# Fitting a two-helix minibinder to a DUF5082 protein

The target was a DUF5082 domain-containing protein from Pseudobutyrivibrio, possibly just one domain of it. Its binding site was a long, mostly helical surface, with hydrophobic side chains among charged ones and a loop region at one end.

Target sequence: MSQADIEAARAEAAERARREAEEAERRRQARIRELRSQLSGVESRISHFEGVLKHLTDARTSMNNLKNRLNADVDTPVISYDLHGASDWEGTNALNGVVALANIKNSRSAYDSDVDKLISDIGRGVDKANSILQDLYRQRNNILSELRSLGA

The starting binder had 69 residues arranged in two helices.

Starting sequence: MEEKEKIFKLLENFMKILSPEIRKKIKKARKKLEEGDFDEVAEEIEELKKVFTPYIPKGKKMREEAERR

Structure prediction before any mutation:
């Protein structure tokens, strides 16, 4: 093998190595741009669901407070007050009053059940929002880890 | 007498807010929660709270008057 043949082979290997390095750098930069785009999307979703979690938690507290205030301040005093005075009613008027109160109690009971179910569903929504956030935190950590491995 | 009339008037108004439309709104909010449409749920809940808010001060006043007796 001549000295010229050795030098030609080395030059060809060096050129091939340079092209491969340039391609690897282009792929690295393309991946970094993709990961930064994904990170921006994940961070936007984190901000959104942290807001959702706060709003649902506040809504659950507010609905529980509203339910308790309606029971204590509206239902109990109205029904107790009217029943205490019901002895003044006579005949048909007393019967109509009893029927009206029964209808109000039944409508109130059905409404109270619907509110309890809504409060329970809000609680499940809080759990879902937390689960979504945990997955998003994992995605963010994975993206940040890969960015570090690429030198970004 | 007048107090009894005010109580029955409050009951009549309260029965109007227990209407099927309010129960439909509650069911709609529950469906949105199941579907994961949480932004719309917050708006539905605020609308529900606005329906009941005016009646709470009236009921509290009646409770305080009843407790003084």
């Amino acid at each position: 093998m001549s000295q010229a043949d050795i030098e030609a082979a080395r030059a060809e290997a060096a050129e091939r190595a340079r092209r491969e390095a340039e391609e690897a750098e282009r792929r690295r930069q393309a991946r970094i741009r993709e990961l930064r785009s994904q990170l921006s999307g994940v961070e936007s979703r984190i901000s959104h669901f942290e807001g959702v979690l706060k709003h649902l938690t506040d809504a659950r507290t507010s609905m529980n407070n509203l339910k308790n205030r309606l029971n204590a301040d509206v239902d109990t005093p109205v029904i107790s007050y009217d029943l205490h005075g019901a002895s003044d009613w006579e005949g048909t008027n007393a019967l109509n009053g009893v029927v009206a109160l029964a209808n109000i109690k039944n409508s109130r009971s059905a409404y109270d059940s619907d509110v309890d179910k809504l409060i329970s569903d809000i609680g499940r929504g809080v759990d879902k929002a937390n689960s979504i956030l945990q997955d998003l935190y994992r995605q963010r950590n994975n993206i940040l880890s890969e960015l570090r491995s690429l030198g970004a | 007498m007048e107090e009894k009339e005010k109580i029955f008037k409050l009951l009549e108004n309260f029965m109007k807010i227990l209407s099927p439309e309010i129960r439909k709104k509650i069911k709609k909010a529950r469906k949105k929660l199941e579907e994961g449409d949480f932004d719309e749920v917050a708006e539905e809940i605020e609308e529900l709270k606005k329906v009941f808010t005016p009646y709470i001060p009236k009921g509290k006043k009646m409770r305080e008057e009843a407790e003084r007796r």

Every structure and binding effect described here is a computational prediction, plausible but never measured. Each variant carried a pair of binder mutations and was compared with the template, the best design up to that point.

## The hydrophobic core and its edges

I26Y+I45E was computed to be unfavorable, and the variant could not be placed reliably. Binder I26 had rested on target Y111, D114 and L118, and binder I45 on target A59, M63 and I122. Glutamate probably suited that nonpolar pocket poorly, though the bulkier tyrosine may also have interfered.

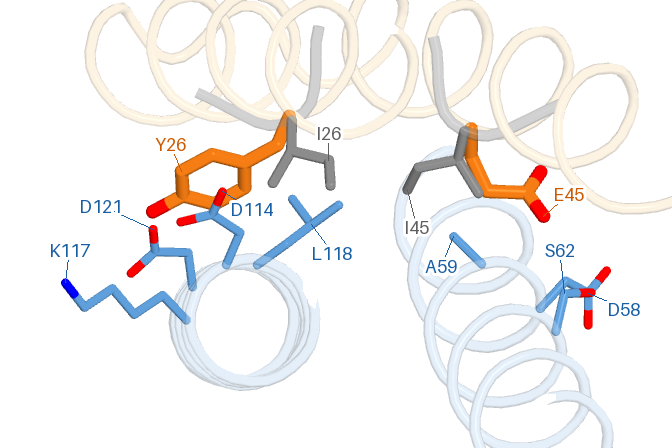
I26Y+I45E near target A59, D114 and L118, with old side chains in gray, new ones in orange and target residues in blue. Here and below, any dashes link polar atoms that lie close in one sampled model; the text counts only contacts that most of the models share.

K4L+I56K made no real computed difference, so the template stayed. Binder position 4 traded a salt bridge with target D88 for packing against target W89. Binder position 56 gave up target L66 and R69 and found no lasting partner, suggesting that its contacts were dispensable.

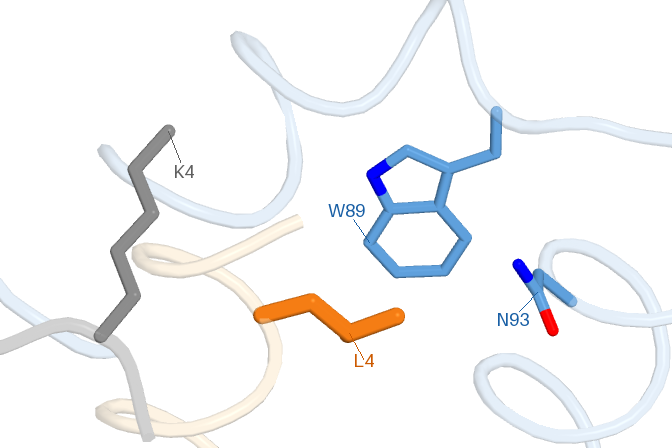
K4L beside target W89 and N93, with the old binder laid onto the new pose.

M1S+A42L was computed to be favorable and became the template. Neither methionine nor serine at the binder's first position held a steady contact. At binder position 42, however, leucine reached target H55 and L56, where alanine had made no lasting contact. Extending the hydrophobic patch was the likeliest explanation, although the mutations were not tested apart.

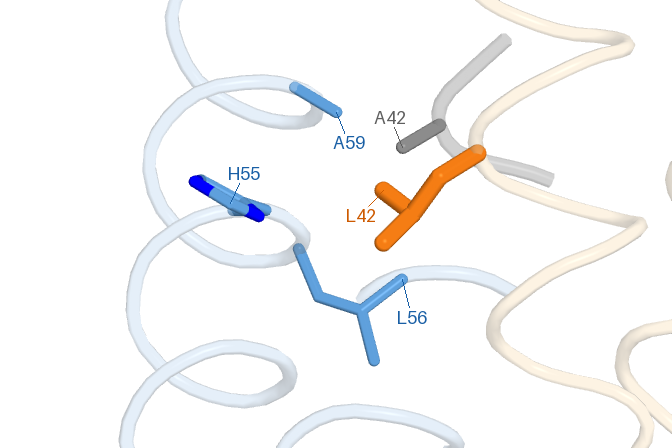
A42L with target H55, L56 and A59.

For L33V+D39N, the computed effect was unfavorable, with no dependable pose. Binder L33 had packed against target D121 and I122, while binder D39 only grazed target H48 and V52. The shorter valine may have failed to reach as leucine did.

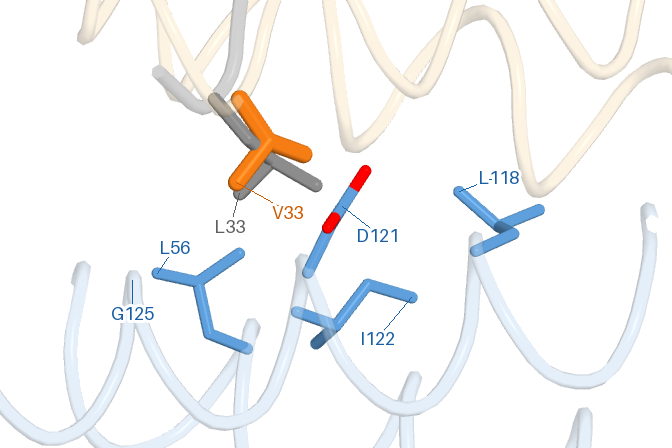
L33V among target L56, L118, D121, I122 and G125.

M15A+R30Q was also computed to be unfavorable and left the binder's placement uncertain. Binder M15 had covered target N103 and I104. Binder R30 had lain along target K117 and L118 and formed a salt bridge with target D121. Alanine removed packing surface and glutamine removed the charge, so either could have been responsible.

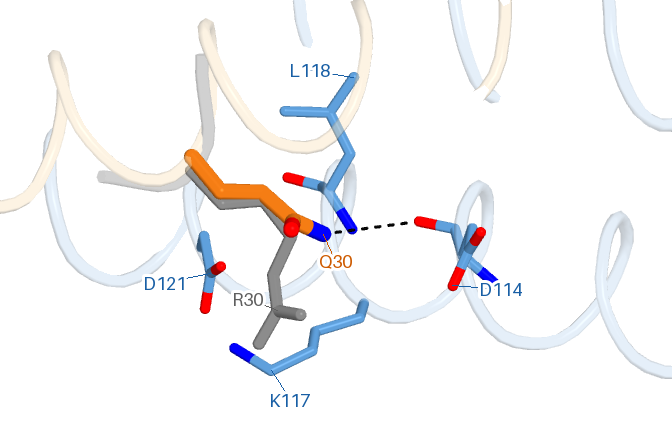
R30Q near target D114, K117, L118 and D121.

I45S+I56L came out strongly unfavorable in the computation, without a trustworthy pose. Binder I56, next to target L66 and R69, had already tolerated lysine. Suspicion therefore fell on the small, polar serine, which could hardly replace binder I45 against target A59, M63 and I122.

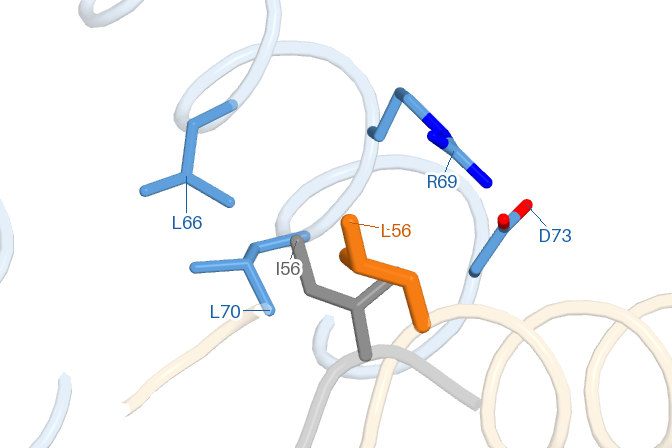
I56L beside target L66, R69, L70 and D73.

L33Q+F38W was computed to be unfavorable, and no clear binding arrangement emerged. Binder F38 had nestled among target F49, V52, L56, G125 and K128, a space tryptophan might overfill. Glutamine meanwhile brought a polar group to binder L33's place against target D121 and I122.

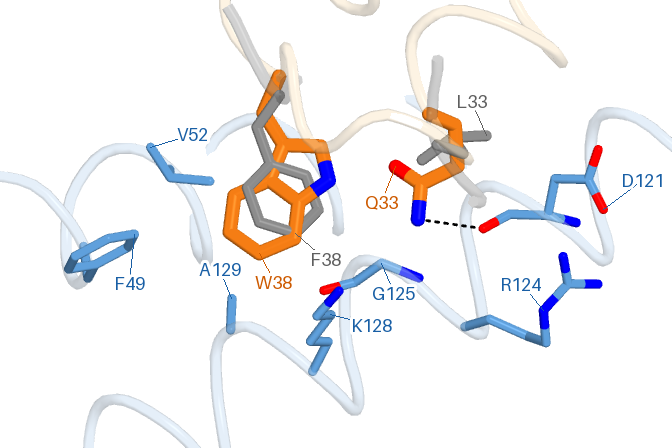
F38W+L33Q with target F49, V52, D121, G125 and K128.

## Polar contacts and the binder's tail

I56D+R69L was computed to be roughly neutral and was not kept. Binder D56 still touched target L66 but no longer target R69. The binder's own R69 had merely brushed target Y81, and its replacement made no steady contact. Position 56 had now accepted either charge.

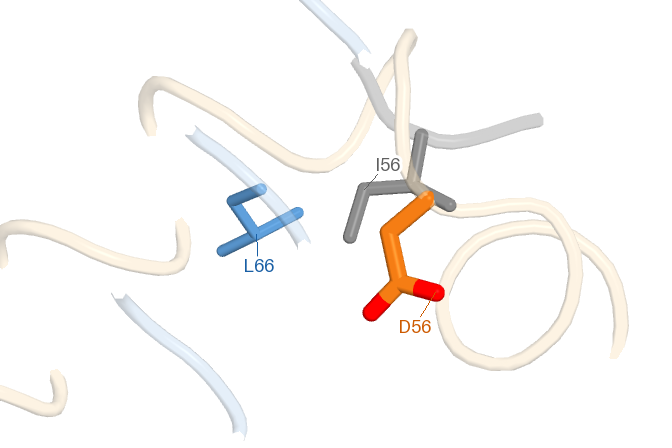
I56D next to target L66, with the old binder laid onto the new pose.

The computed effect of R23F+R30L was strongly unfavorable, and the pose became unreliable. Binder R23 and R30 had formed salt bridges with target D114 and D121, respectively. Hydrophobic replacements could offer those carboxylates neither charge nor hydrogen bonds, which plausibly explained the drop.

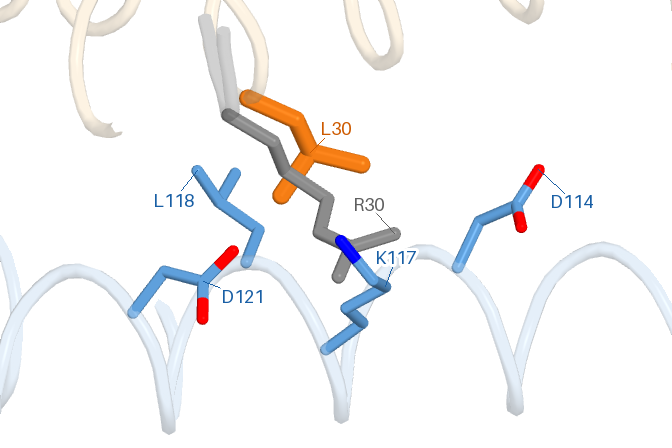
R30L facing target D114, K117, L118 and D121.

K60I+A66F was computed to be favorable and was carried forward. Binder I60 packed against target D73, which the lysine had by then only skimmed. Binder F66 reached target Y81, giving a previously idle position an aromatic partner. The added packing apparently outweighed the loss of the salt bridge between binder K4 and target D88.

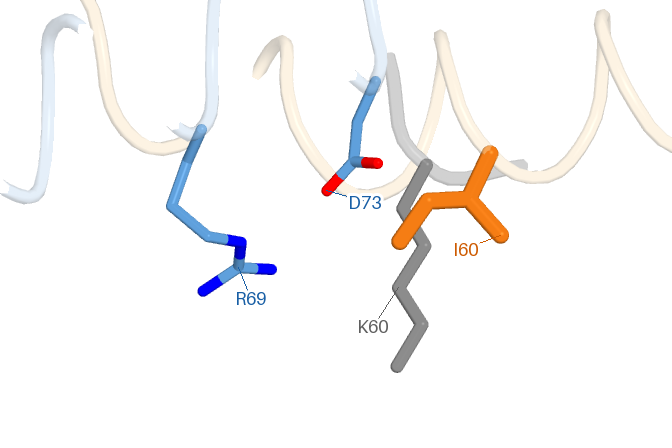
K60I beside target R69 and D73.

R23H+R63F was computed to be highly unfavorable, with no convincing placement. Binder R23 had paired with target D114, while binder R63 had paired with target D73 and leaned on target P77. Both salt-bridging arginines went at once, so this variant alone could not separate their roles.

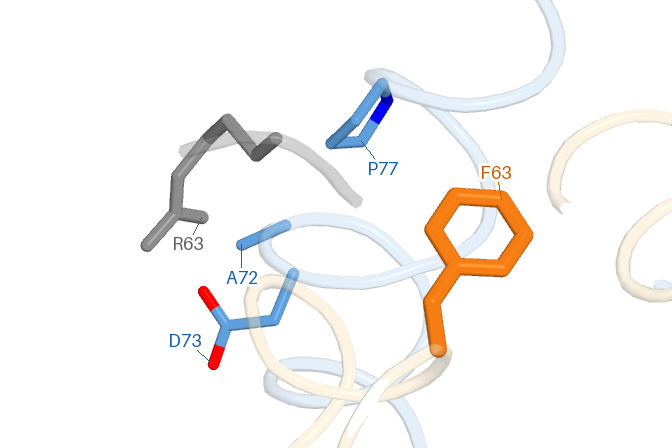
R63F near target A72, D73 and P77, with the variant laid onto the earlier design's pose.

## Along the first helix and across to the second

F8L+K49E was unfavorable by computation. Binder position 8 moved from target N96 and G97 to target W89, N93 and N96. Binder E49 kept the lysine's hydrogen bond to target S62 and its contact with target L66, but lost target M63. These modest changes did not clearly explain the result.

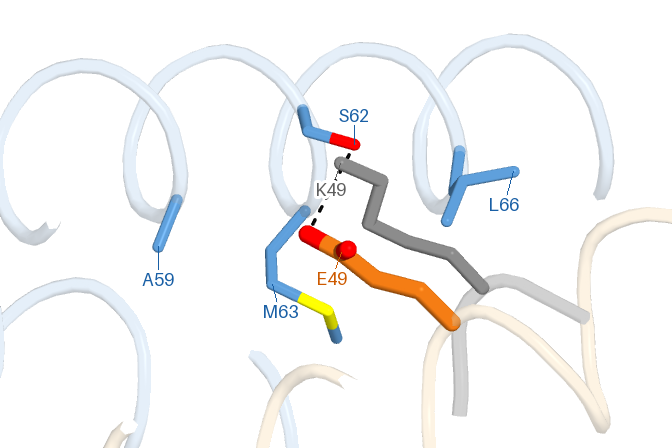
K49E with target A59, S62, M63 and L66.

F8L+R23H was computed to be favorable and became the template, with a shifted pose. Binder L8 left target N96 and settled against target G97, A100, L101 and I104, a largely nonpolar surface suited to leucine. Binder H23 replaced the salt bridge to target D114 with a hydrogen bond and packing, and binder E5 gained a hydrogen bond to target N96. Both mutations had appeared in unfavorable variants, so either their earlier partners were at fault or these two worked only together.

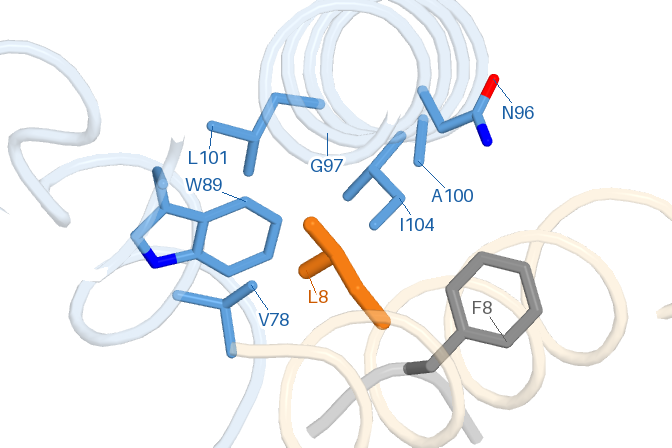
F8L among target W89, N96, G97, A100, L101 and I104.

I26V+A29I was likewise computed to be favorable and was kept. Binder V26 retained target D114 and L118 while letting go of target V115. Binder I29 packed against target L118, which alanine had scarcely reached. Redistributing bulk between neighboring helical turns may have fitted that leucine better.

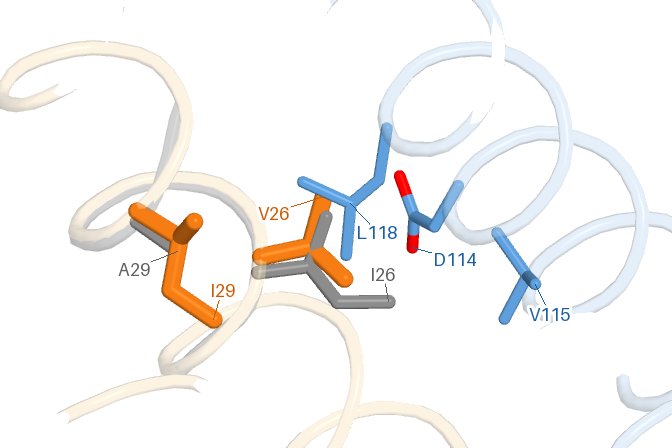
I26V+A29I around target D114, V115 and L118.

E2D+E5L left the computed outcome essentially unchanged, and the template stood. Binder D2 formed a hydrogen bond with target N93, which glutamate had only grazed. Binder L5 kept the packing against target W89, N93 and N96 but lost the hydrogen bond to N96. The gain and loss may have canceled.

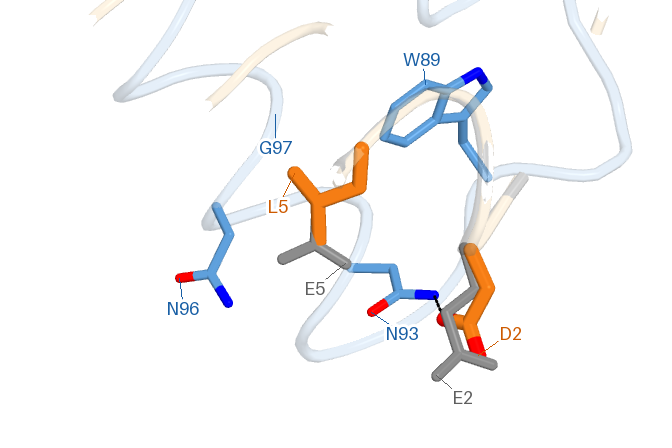
E5L+E2D near target W89, N93, N96 and G97.

E2D+I45L was computed to be about neutral too, and was set aside. Binder D2 again bonded to target N93, while binder L45 held target M63 and I122 but lost target A59. Compared with the glutamate and serine variants, this suggested that position 45 mainly needed hydrophobic bulk.

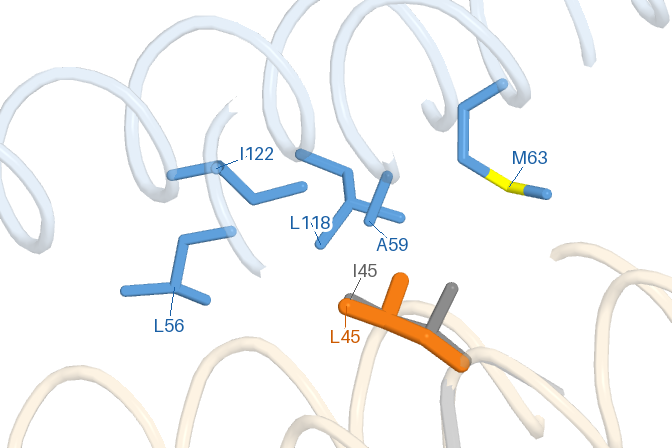
I45L among target L56, A59, M63, L118 and I122.

E12A+R63F was computed to be strongly unfavorable. Binder A12 kept target I104 but lost the glutamate's contact with target A100 and hydrogen bond to target N103. Binder F63 still packed against target P77 and V78, but lost target V74 and the arginine's hydrogen bond to the backbone of target D73. Both variants containing R63F fared very poorly, implicating that mutation without isolating it.

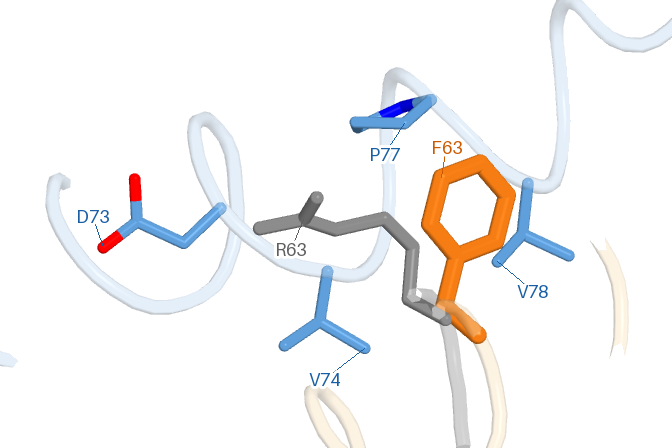
R63F beside target D73, V74, P77 and V78.

## What this target wants from a binder

The best design combined M1S, F8L, R23H, I26V, A29I, A42L, K60I and A66F. It was computed to be far more favorable than the start, with a confidently predicted interface.

Final sequence: SEEKEKILKLLENFMKILSPEIHKKVKKIRKKLEEGDFDEVLEEIEELKKVFTPYIPKGIKMREEFERR

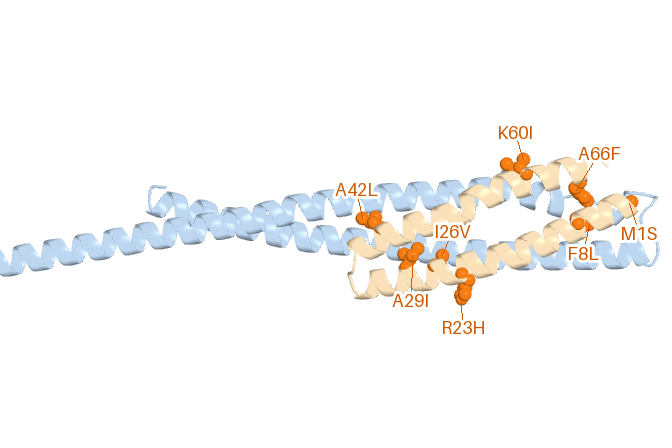
The whole final complex, with the target in pale blue, the binder in pale orange and side chains that differ from the start as orange spheres.

The predictions favored a continuous hydrophobic face. Binder F38, L42 and I45 covered the target patch around V52, L56 and M63, while binder V26, I29 and L33 lined target L118 and I122. Toward the other end, binder L8 met target L101, binder M15 lay against target R108 and Y111, and binder I60 and F66 added packing on target D73 and Y81.

They also favored polar partners at particular spots: binder R30 for target D121, a hydrogen-bonding residue such as binder H23 for target D114, binder E12 for target N103, and binder R63 for the backbone of target D73. Binder positions 2, 4, 5, 56 and 69 appeared more forgiving.

Because mutations came in pairs, the cautions remain inferences. The predictions argued against polar residues at binder position 45, shortening or adding polarity at 33, larger aromatics at 26 and 38, and replacing the arginines at 30 and 63 with uncharged side chains.